The target is an Immunity protein 30 domain-containing protein from Flavobacterium.

Target sequence: MWSDRYYYLNIYSDKELSTSFNTLEIRNFLESLKELKKKSDFVFNNQTDFPFTIIILLNARNIDSWSDKDVNESKTNLLSIVCAKSNDEDFKILKETFIKIAKFLNWKLIEEDSENEIKN

Starting minibinder sequence: QAESTLVLIITEVNGVQDGDVVAVVLGEPKTVELNVGDGTLKIEITIDPDTDAISVVFLEEVGINPDDDTTLDVIMRRKRHVRHVRIN

Modelled complex:
Amino acid sequence: MWSDRYYYLNIYSDKELSTSFNTLEIRNFLESLKELKKKSDFVFNNQTDFPFTIIILLNARNIDSWSDKDVNESKTNLLSIVCAKSNDEDFKILKETFIKIAKFLNWKLIEEDSENEIKN
Amino acid sequence: QAESTLVLIITEVNGVQDGDVVAVVLGEPKTVELNVGDGTLKIEITIDPDTDAISVVFLEEVGINPDDDTTLDVIMRRKRHVRHVRIN
């Protein structure tokens, strides 16, 4: 079974991942959001009563080819996002949070399959 | 270089949200410890390099409600595969 249950999104500056941001600053910002909690040093997920999401902080060579070894304590160039595809209201709420993160970084929020930018 | 490495995202265990991210080399067993509620689950994952079939062997359960089956929901990062894996 492939994923009818999830959206796959990315936050990055460009397809070449040419811009990085300080990892600690990203971590601090994500920790300040009510919607999220820290699962590990490079992984965040939803708080109770917020729709399902997982966010992974990466320093990758390319968007399509990375692993959990592509984490870096000082530099992050990609946030990989998985979130619930349950209903339009939940996704609207999730998007608001992801857009806040993209704006903080001055990066783009992109749907992986379509490569469409998600804006408000 | 881990060119034959897949990333698994374990999204649920027994319907309970998880968030563990695991890198697995195809054909190579990988031991993973998962926090599930207040309990822990230790499993061994192998992915068949020809079929992408996921095989799971549970090694240890501590503090997990012992039903007949344990259910894992897993996303395989080779583009959006979601698998419901049952551990007995």

All structures and binding outcomes here are computational predictions, and none has been measured.

The first trial makes Leu6Phe in strand 1 of the starting binder, where the leucine has no lasting contact with the target. Put simply, the binder is predicted to stick about as tightly as before. The phenylalanine finds no partner either, which probably explains the result. The starting design remains the reference, the best design so far, on which each trial is built and judged.

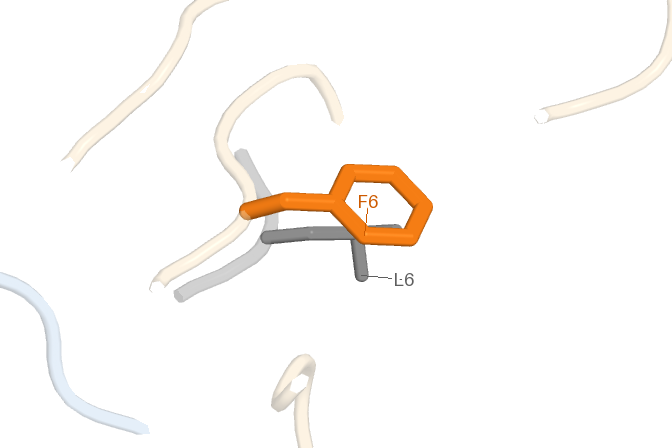
Leu6Phe, with the old side chain gray and the new one orange; target residues, blue in close-ups, are too distant to appear here. In every panel, a dashed line is a polar contact in that particular model; only those that persist from model to model count as bonds in the text.

Trial 2 pairs Asp73Glu with Ile75Thr in strand 6. Asp73 forms a salt bridge with target Arg5, and Ile75 rests against target Tyr6, Tyr8 and Val82. Think of the pair as a predicted downgrade to binding. No reliable bound arrangement emerges, and the reference stands. A small polar threonine may suit that hydrophobic patch poorly, though the longer acid could also be responsible.

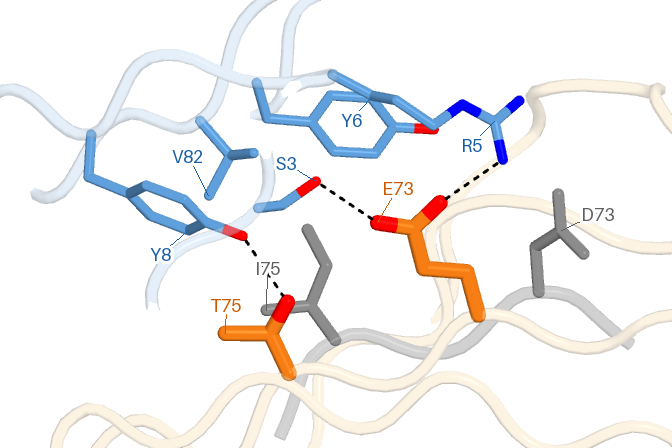
Asp73Glu and Ile75Thr, with target Ser3, Arg5, Tyr6, Tyr8 and Val82.

Trial 3, Arg77Tyr, replaces a strand 6 arginine that lies against target Trp66 and pairs with target Glu112. With this substitution, the binder is expected to bind less avidly, so the arginine stays. The variant cannot be placed on the target with confidence, perhaps because tyrosine offers the glutamate no positive charge.

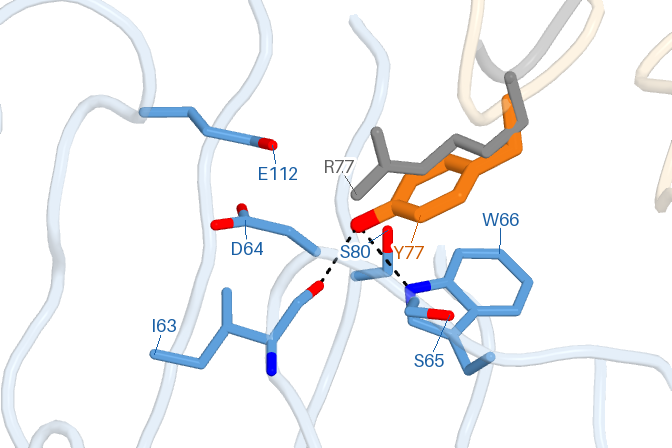
Arg77Tyr, with target Ile63 through Trp66, Ser80 and Glu112.

Trial 4 combines Gln17Met in strand 2 with His81Lys in strand 7. The glutamine hydrogen-bonds to target Asn46 and touches target Phe52, while the histidine meets target Trp2. In short, the binder is predicted to stick more tightly, and it becomes the reference. Met17 has no steady partner and Lys81 only grazes target Asp64, but the binder shifts. Its Thr5 now reaches target Ser67 and Asp68, and its Val7 backbone bonds to that of target Trp66, while links to target Arg5, Tyr6 and Ile56 are lost. The gain may come from this repositioning, and neither substitution can be credited alone.

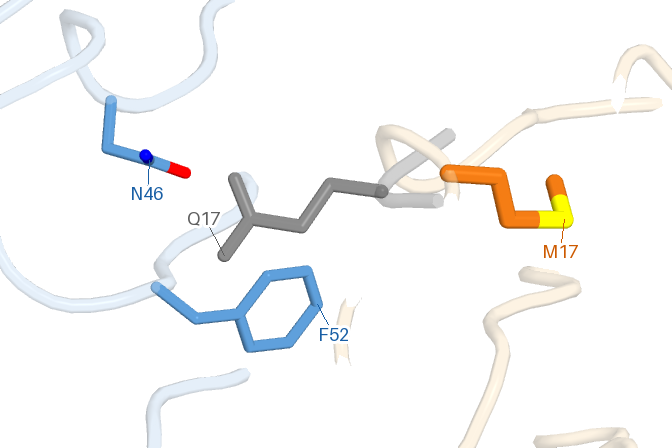
Gln17Met, with target Asn46 and Phe52.

Trial 5 makes Arg77Glu. In the reference, this arginine runs along target Ile63 through Trp66, hydrogen-bonds to the backbone at both ends of that stretch and pairs with target Glu112. Think of the substitution as a large downgrade to modelled binding, and it is dropped. No dependable complex is predicted. Reversing the charge probably turns attraction to Glu112 into repulsion, with target Asp64 also nearby.

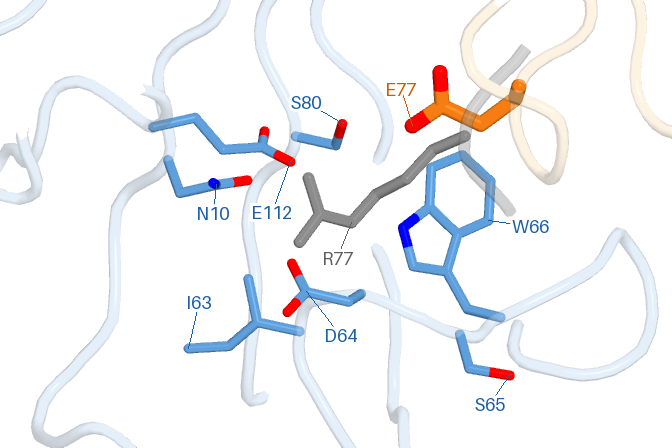
Arg77Glu, with target Asn10, Ile63 through Trp66, Ser80 and Glu112.

Trial 6 joins Arg78Lys in strand 6 to Arg80Gln in the following loop. Arg78 brushes target Asp64 and Ser65, and Arg80 sits against that aspartate, their backbones hydrogen-bonded. With these substitutions, predicted binding is less avid, and neither is kept. Lys78 makes no lasting contact, and Gln80 touches the aspartate without the backbone bond. Binder Thr5 and Val7 lose their recent contacts, while Thr11, Glu12 and Met17 engage target Tyr6, Arg5 and Phe52, respectively. Removing a positive charge beside an acid may contribute to the loss.

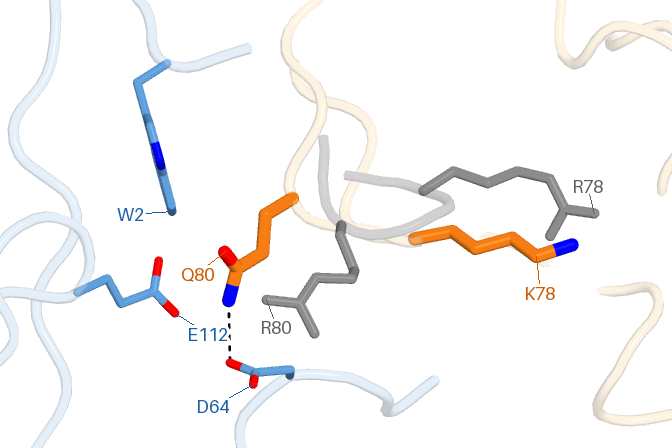
Arg78Lys and Arg80Gln, with the old binder overlaid on the new pose beside target Trp2, Asp64 and Glu112.

Trial 7, Arg86Met, changes a strand 7 arginine that lies against target Arg5, bringing like charges together. Put simply, the binder is predicted to stick less tightly, so Arg86 stays. Methionine holds no steady contact, and the binder shifts, exchanging contacts elsewhere as in trial 6. The arginine's packing may be worth more than its repulsion costs.

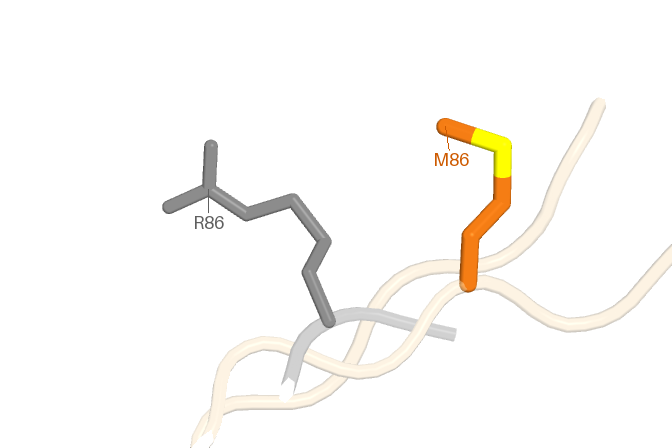
Arg86Met, with the old binder overlaid on the new pose and no target residue near enough to draw.

Trial 8 makes Val82Trp in strand 7, where the binder's valine touches target Tyr8 and Glu112. Think of this as a large predicted upgrade to binding, and as the new reference. The tryptophan lies against Tyr8, Trp66 and Val82 of the target, so its broad ring probably covers a hydrophobic patch that valine cannot span. The exchange of contacts seen in trials 6 and 7 recurs, so that exchange alone explains none of these outcomes.

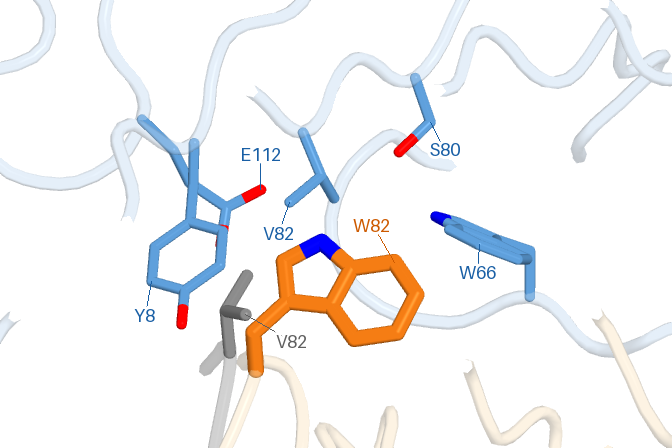
Binder Val82Trp, with target Tyr8, Trp66, Ser80, Val82 and Glu112.

Trial 9 combines Glu12Gln in strand 1 with Arg77Pro. Glu12 pairs with target Arg5, while Arg77 contacts target Trp66, Glu112 and the backbone of Ile63 and Asp64. With both substitutions, the binder is expected to bind far less avidly, and the reference holds. Gln12 has no stable partner, Pro77 merely skims target Trp66, and the binder moves. Both original salt bridges disappear, although binder Arg80 picks up target Glu112. Proline may also distort the strand, but the two effects cannot be separated.

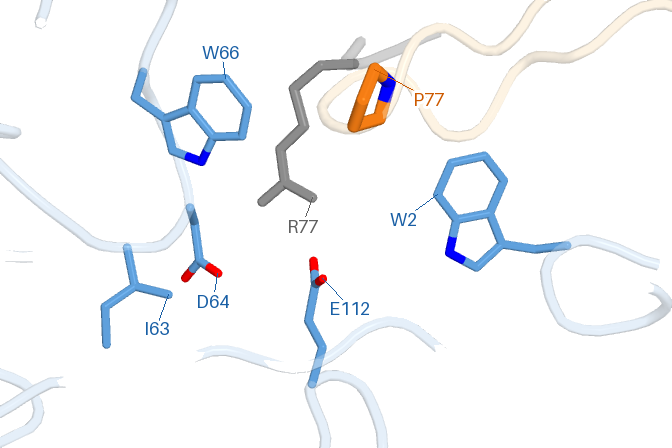
Arg77Pro, with target Trp2, Ile63, Asp64, Trp66 and Glu112.

Trial 10, Leu59Ile, alters a strand 5 residue with no regular target contact. In plain terms, the modelled binder sticks much as before, and the reference is unchanged. Isoleucine also stays off the interface, so this conservative substitution probably changes little that the target meets.

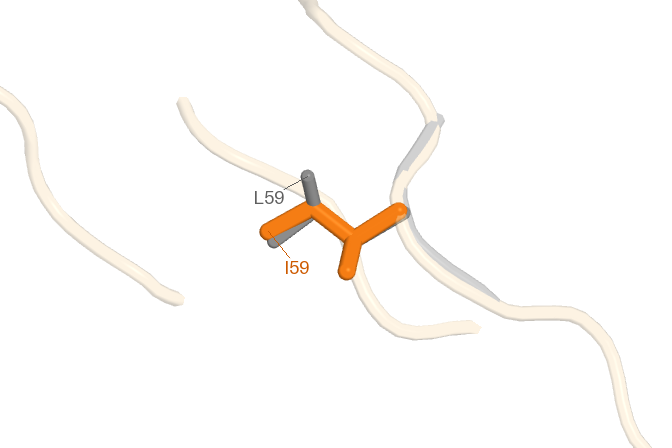
Leu59Ile, with no target residue close enough to show.

Trial 11 pairs Arg80Glu with Trp82Tyr. Arg80 touches target Asp64, and Trp82 spans target Tyr8, Trp66 and Val82. Think of the pair as a steep downgrade in predicted binding; both are discarded. Tyr82 keeps target Tyr8 and hydrogen-bonds to target Ser80 but loses the other two partners, while Glu80 remains against the aspartate. Reduced hydrophobic coverage and neighbouring negative charges are both plausible causes.

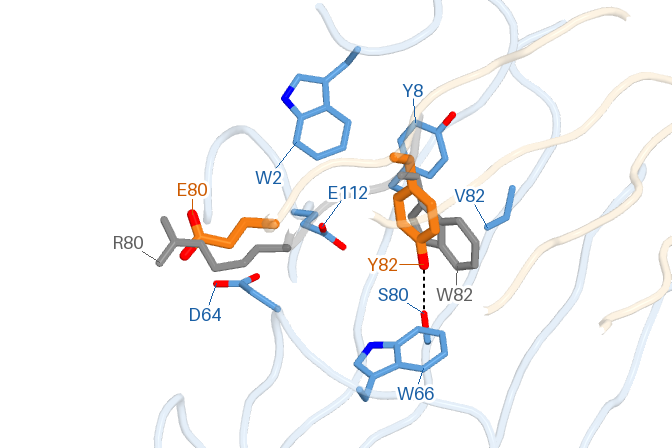
Arg80Glu and Trp82Tyr, with target residues including Tyr8, Asp64, Trp66, Ser80 and Val82.

Trial 12 makes Asn65Asp, at a binder loop position without steady target contact, and Trp82Val, at the patch around target Tyr8 and Trp66. With these, computed binding is far less avid, and the reference stays. The binder shifts, its Val82 meets target Trp2 instead, and its His84 moves there from target Arg5 and Tyr6. Given trial 8, losing the tryptophan is the likelier cause, though Asn65Asp is not tested alone.

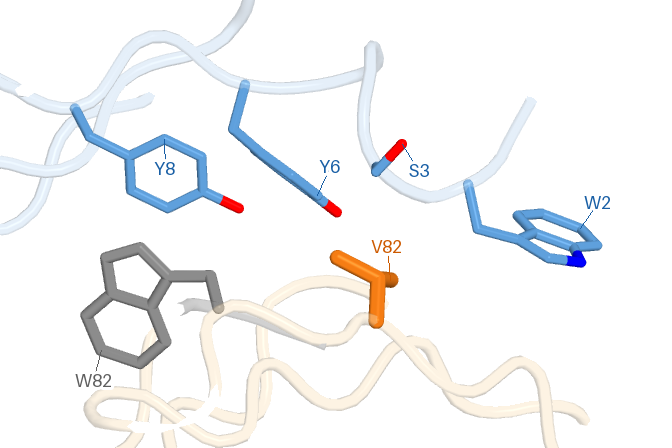
Trp82Val, with the old binder overlaid on the new pose beside target Trp2, Ser3, Tyr6 and Tyr8.

Trial 13 combines Thr5Val in strand 1 with Val25Glu in a loop. Thr5 lightly touches target Ser67, Asp68 and Lys69, and Val25 has no consistent partner. Put simply, the pair is predicted to make the binder stick more tightly, and both enter the reference. Val5 only grazes target Trp66 and Ser67, and Glu25 stays out of contact, but the binder repositions. Its Ser4 and Leu6 form backbone hydrogen bonds with target Asp68 and Trp66, respectively, as its Val7 leaves that stretch. Better backbone pairing may explain the gain, whichever substitution brings it about.

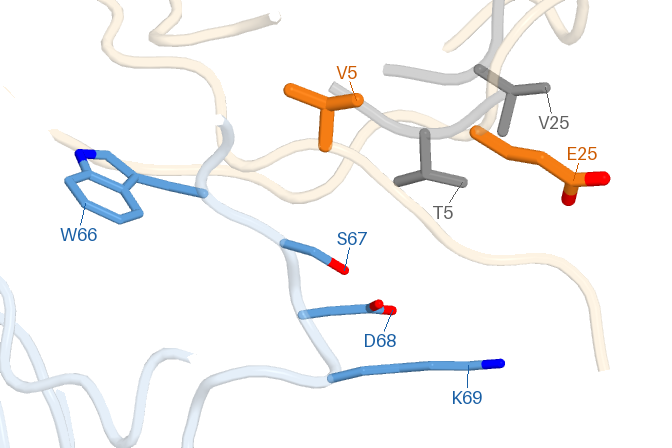
Thr5Val and Val25Glu, with target Trp66, Ser67, Asp68 and Lys69.

Trial 14 joins Ile10Leu in strand 1 to Arg86Val. Ile10 now sits against target Tyr6, Phe52 and Ile54, while Arg86 touches target Trp2 and Arg5 and forms a salt bridge with target Asp4. Think of these as a predicted downgrade, and neither is carried forward. Leu10 loses target Ile54, and Val86 retains only target Trp2. Either the altered branching or the missing salt bridge could account for it.

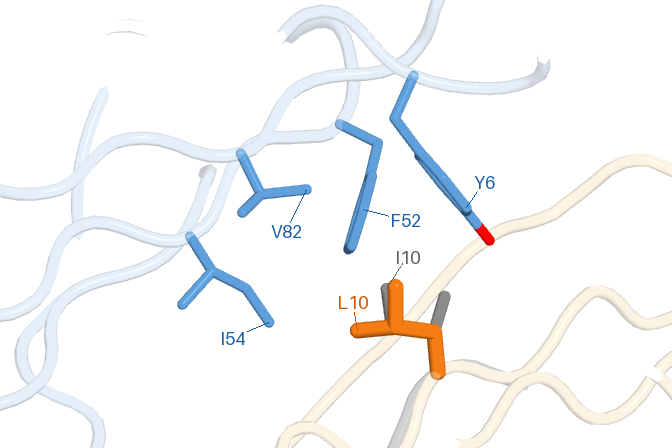
Ile10Leu, with target Tyr6, Phe52, Ile54 and Val82.

Trial 15 makes Arg77Met and Arg86Gly, replacing the arginines paired with target Glu112 and Asp4, respectively. With this pair, the binder is expected to bind less avidly, so both arginines remain. Met77 still lies against target Trp66 but lacks the salt bridge and hydrogen bonds. Gly86 makes no steady contact, and binder Arg80 releases target Asp64. Hydrophobic contact alone seems not to replace what the arginines supply.

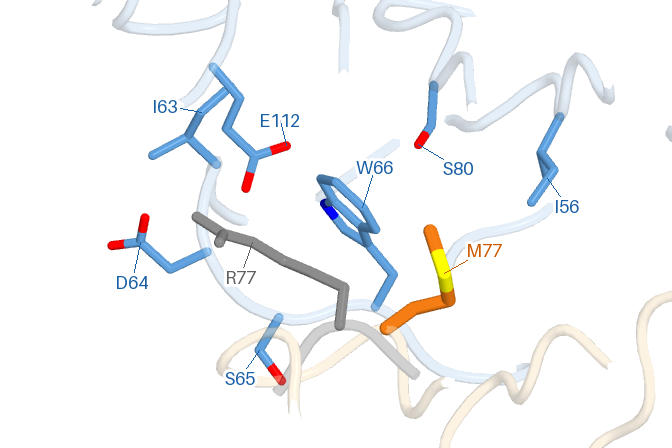
Arg77Met, with target Ile56, Ile63 through Trp66, Ser80 and Glu112.

Trial 16, Arg78Leu, changes the strand 6 arginine that brushes target Asp64 and Ser65. Simply put, the binder is predicted to stick about as before, and the reference is retained. Leucine skims the same residues, suggesting that charge matters little at this position.

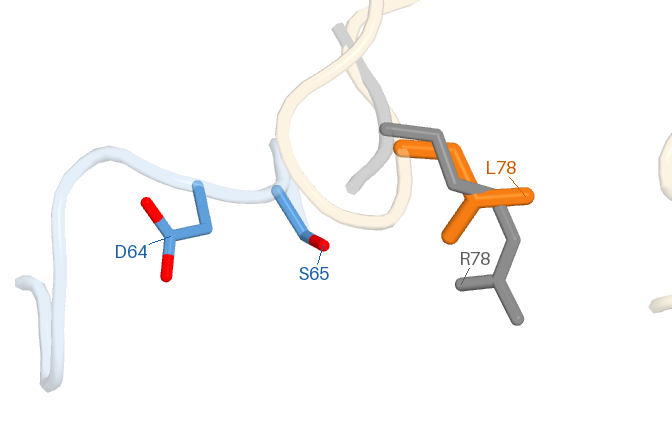
Arg78Leu, with target Asp64 and Ser65.

The best design overall comes from trial 13 and carries Thr5Val, Gln17Met, Val25Glu, His81Lys and Val82Trp. It is predicted to bind far better than the start, with a confidently modelled interface.

Final sequence: QAESVLVLIITEVNGVMDGDVVAVELGEPKTVELNVGDGTLKIEITIDPDTDAISVVFLEEVGINPDDDTTLDVIMRRKRKWRHVRIN

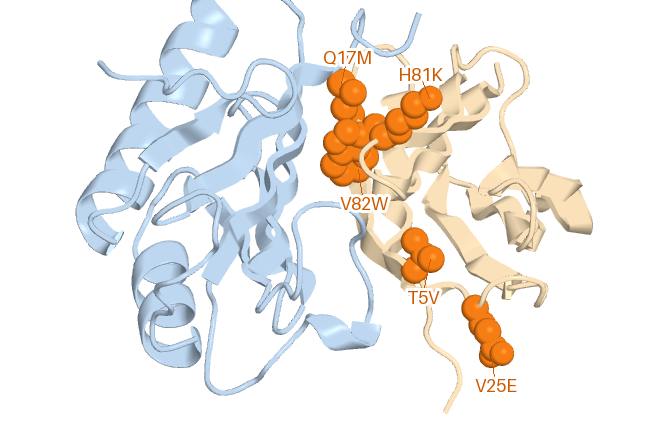
The whole final complex, with the target pale blue, the binder pale orange and side chains that differ from the start as orange spheres.

The predictions favor a binder with tryptophan at position 82, covering target Tyr8, Trp66 and Val82 and hydrogen-bonding to target Glu112. This is the only gain traced to a single substitution. They also favor arginine at binder position 77, against target Trp66 and Glu112, and at 86, beside target Trp2 and Asp4. Every variant replacing either arginine fares worse.

Other preferences rest on paired substitutions or the final model alone. Binder Leu8, Ile10, Met17 and Val21 supply hydrophobic side chains to the surface around target Tyr6, Phe52, Ile54 and Ile56. Acids at binder positions 12 and 73 meet target Arg5, and one at 18 meets target Lys39. The backbones of binder Ser4, Leu6, Arg77, Lys79 and Arg80 pair with the target stretch from Asp64 to Asp68, and Arg80 adds a salt bridge to Asp64.

Binder positions 59 and 78 tolerate the substitutions tried, as does position 6, though it is tested only before it joins the interface. The predictions argue against shrinking Trp82, placing acids near target Asp64 and Glu112, putting proline at binder position 77, or removing Arg86 merely because a like charge sits nearby.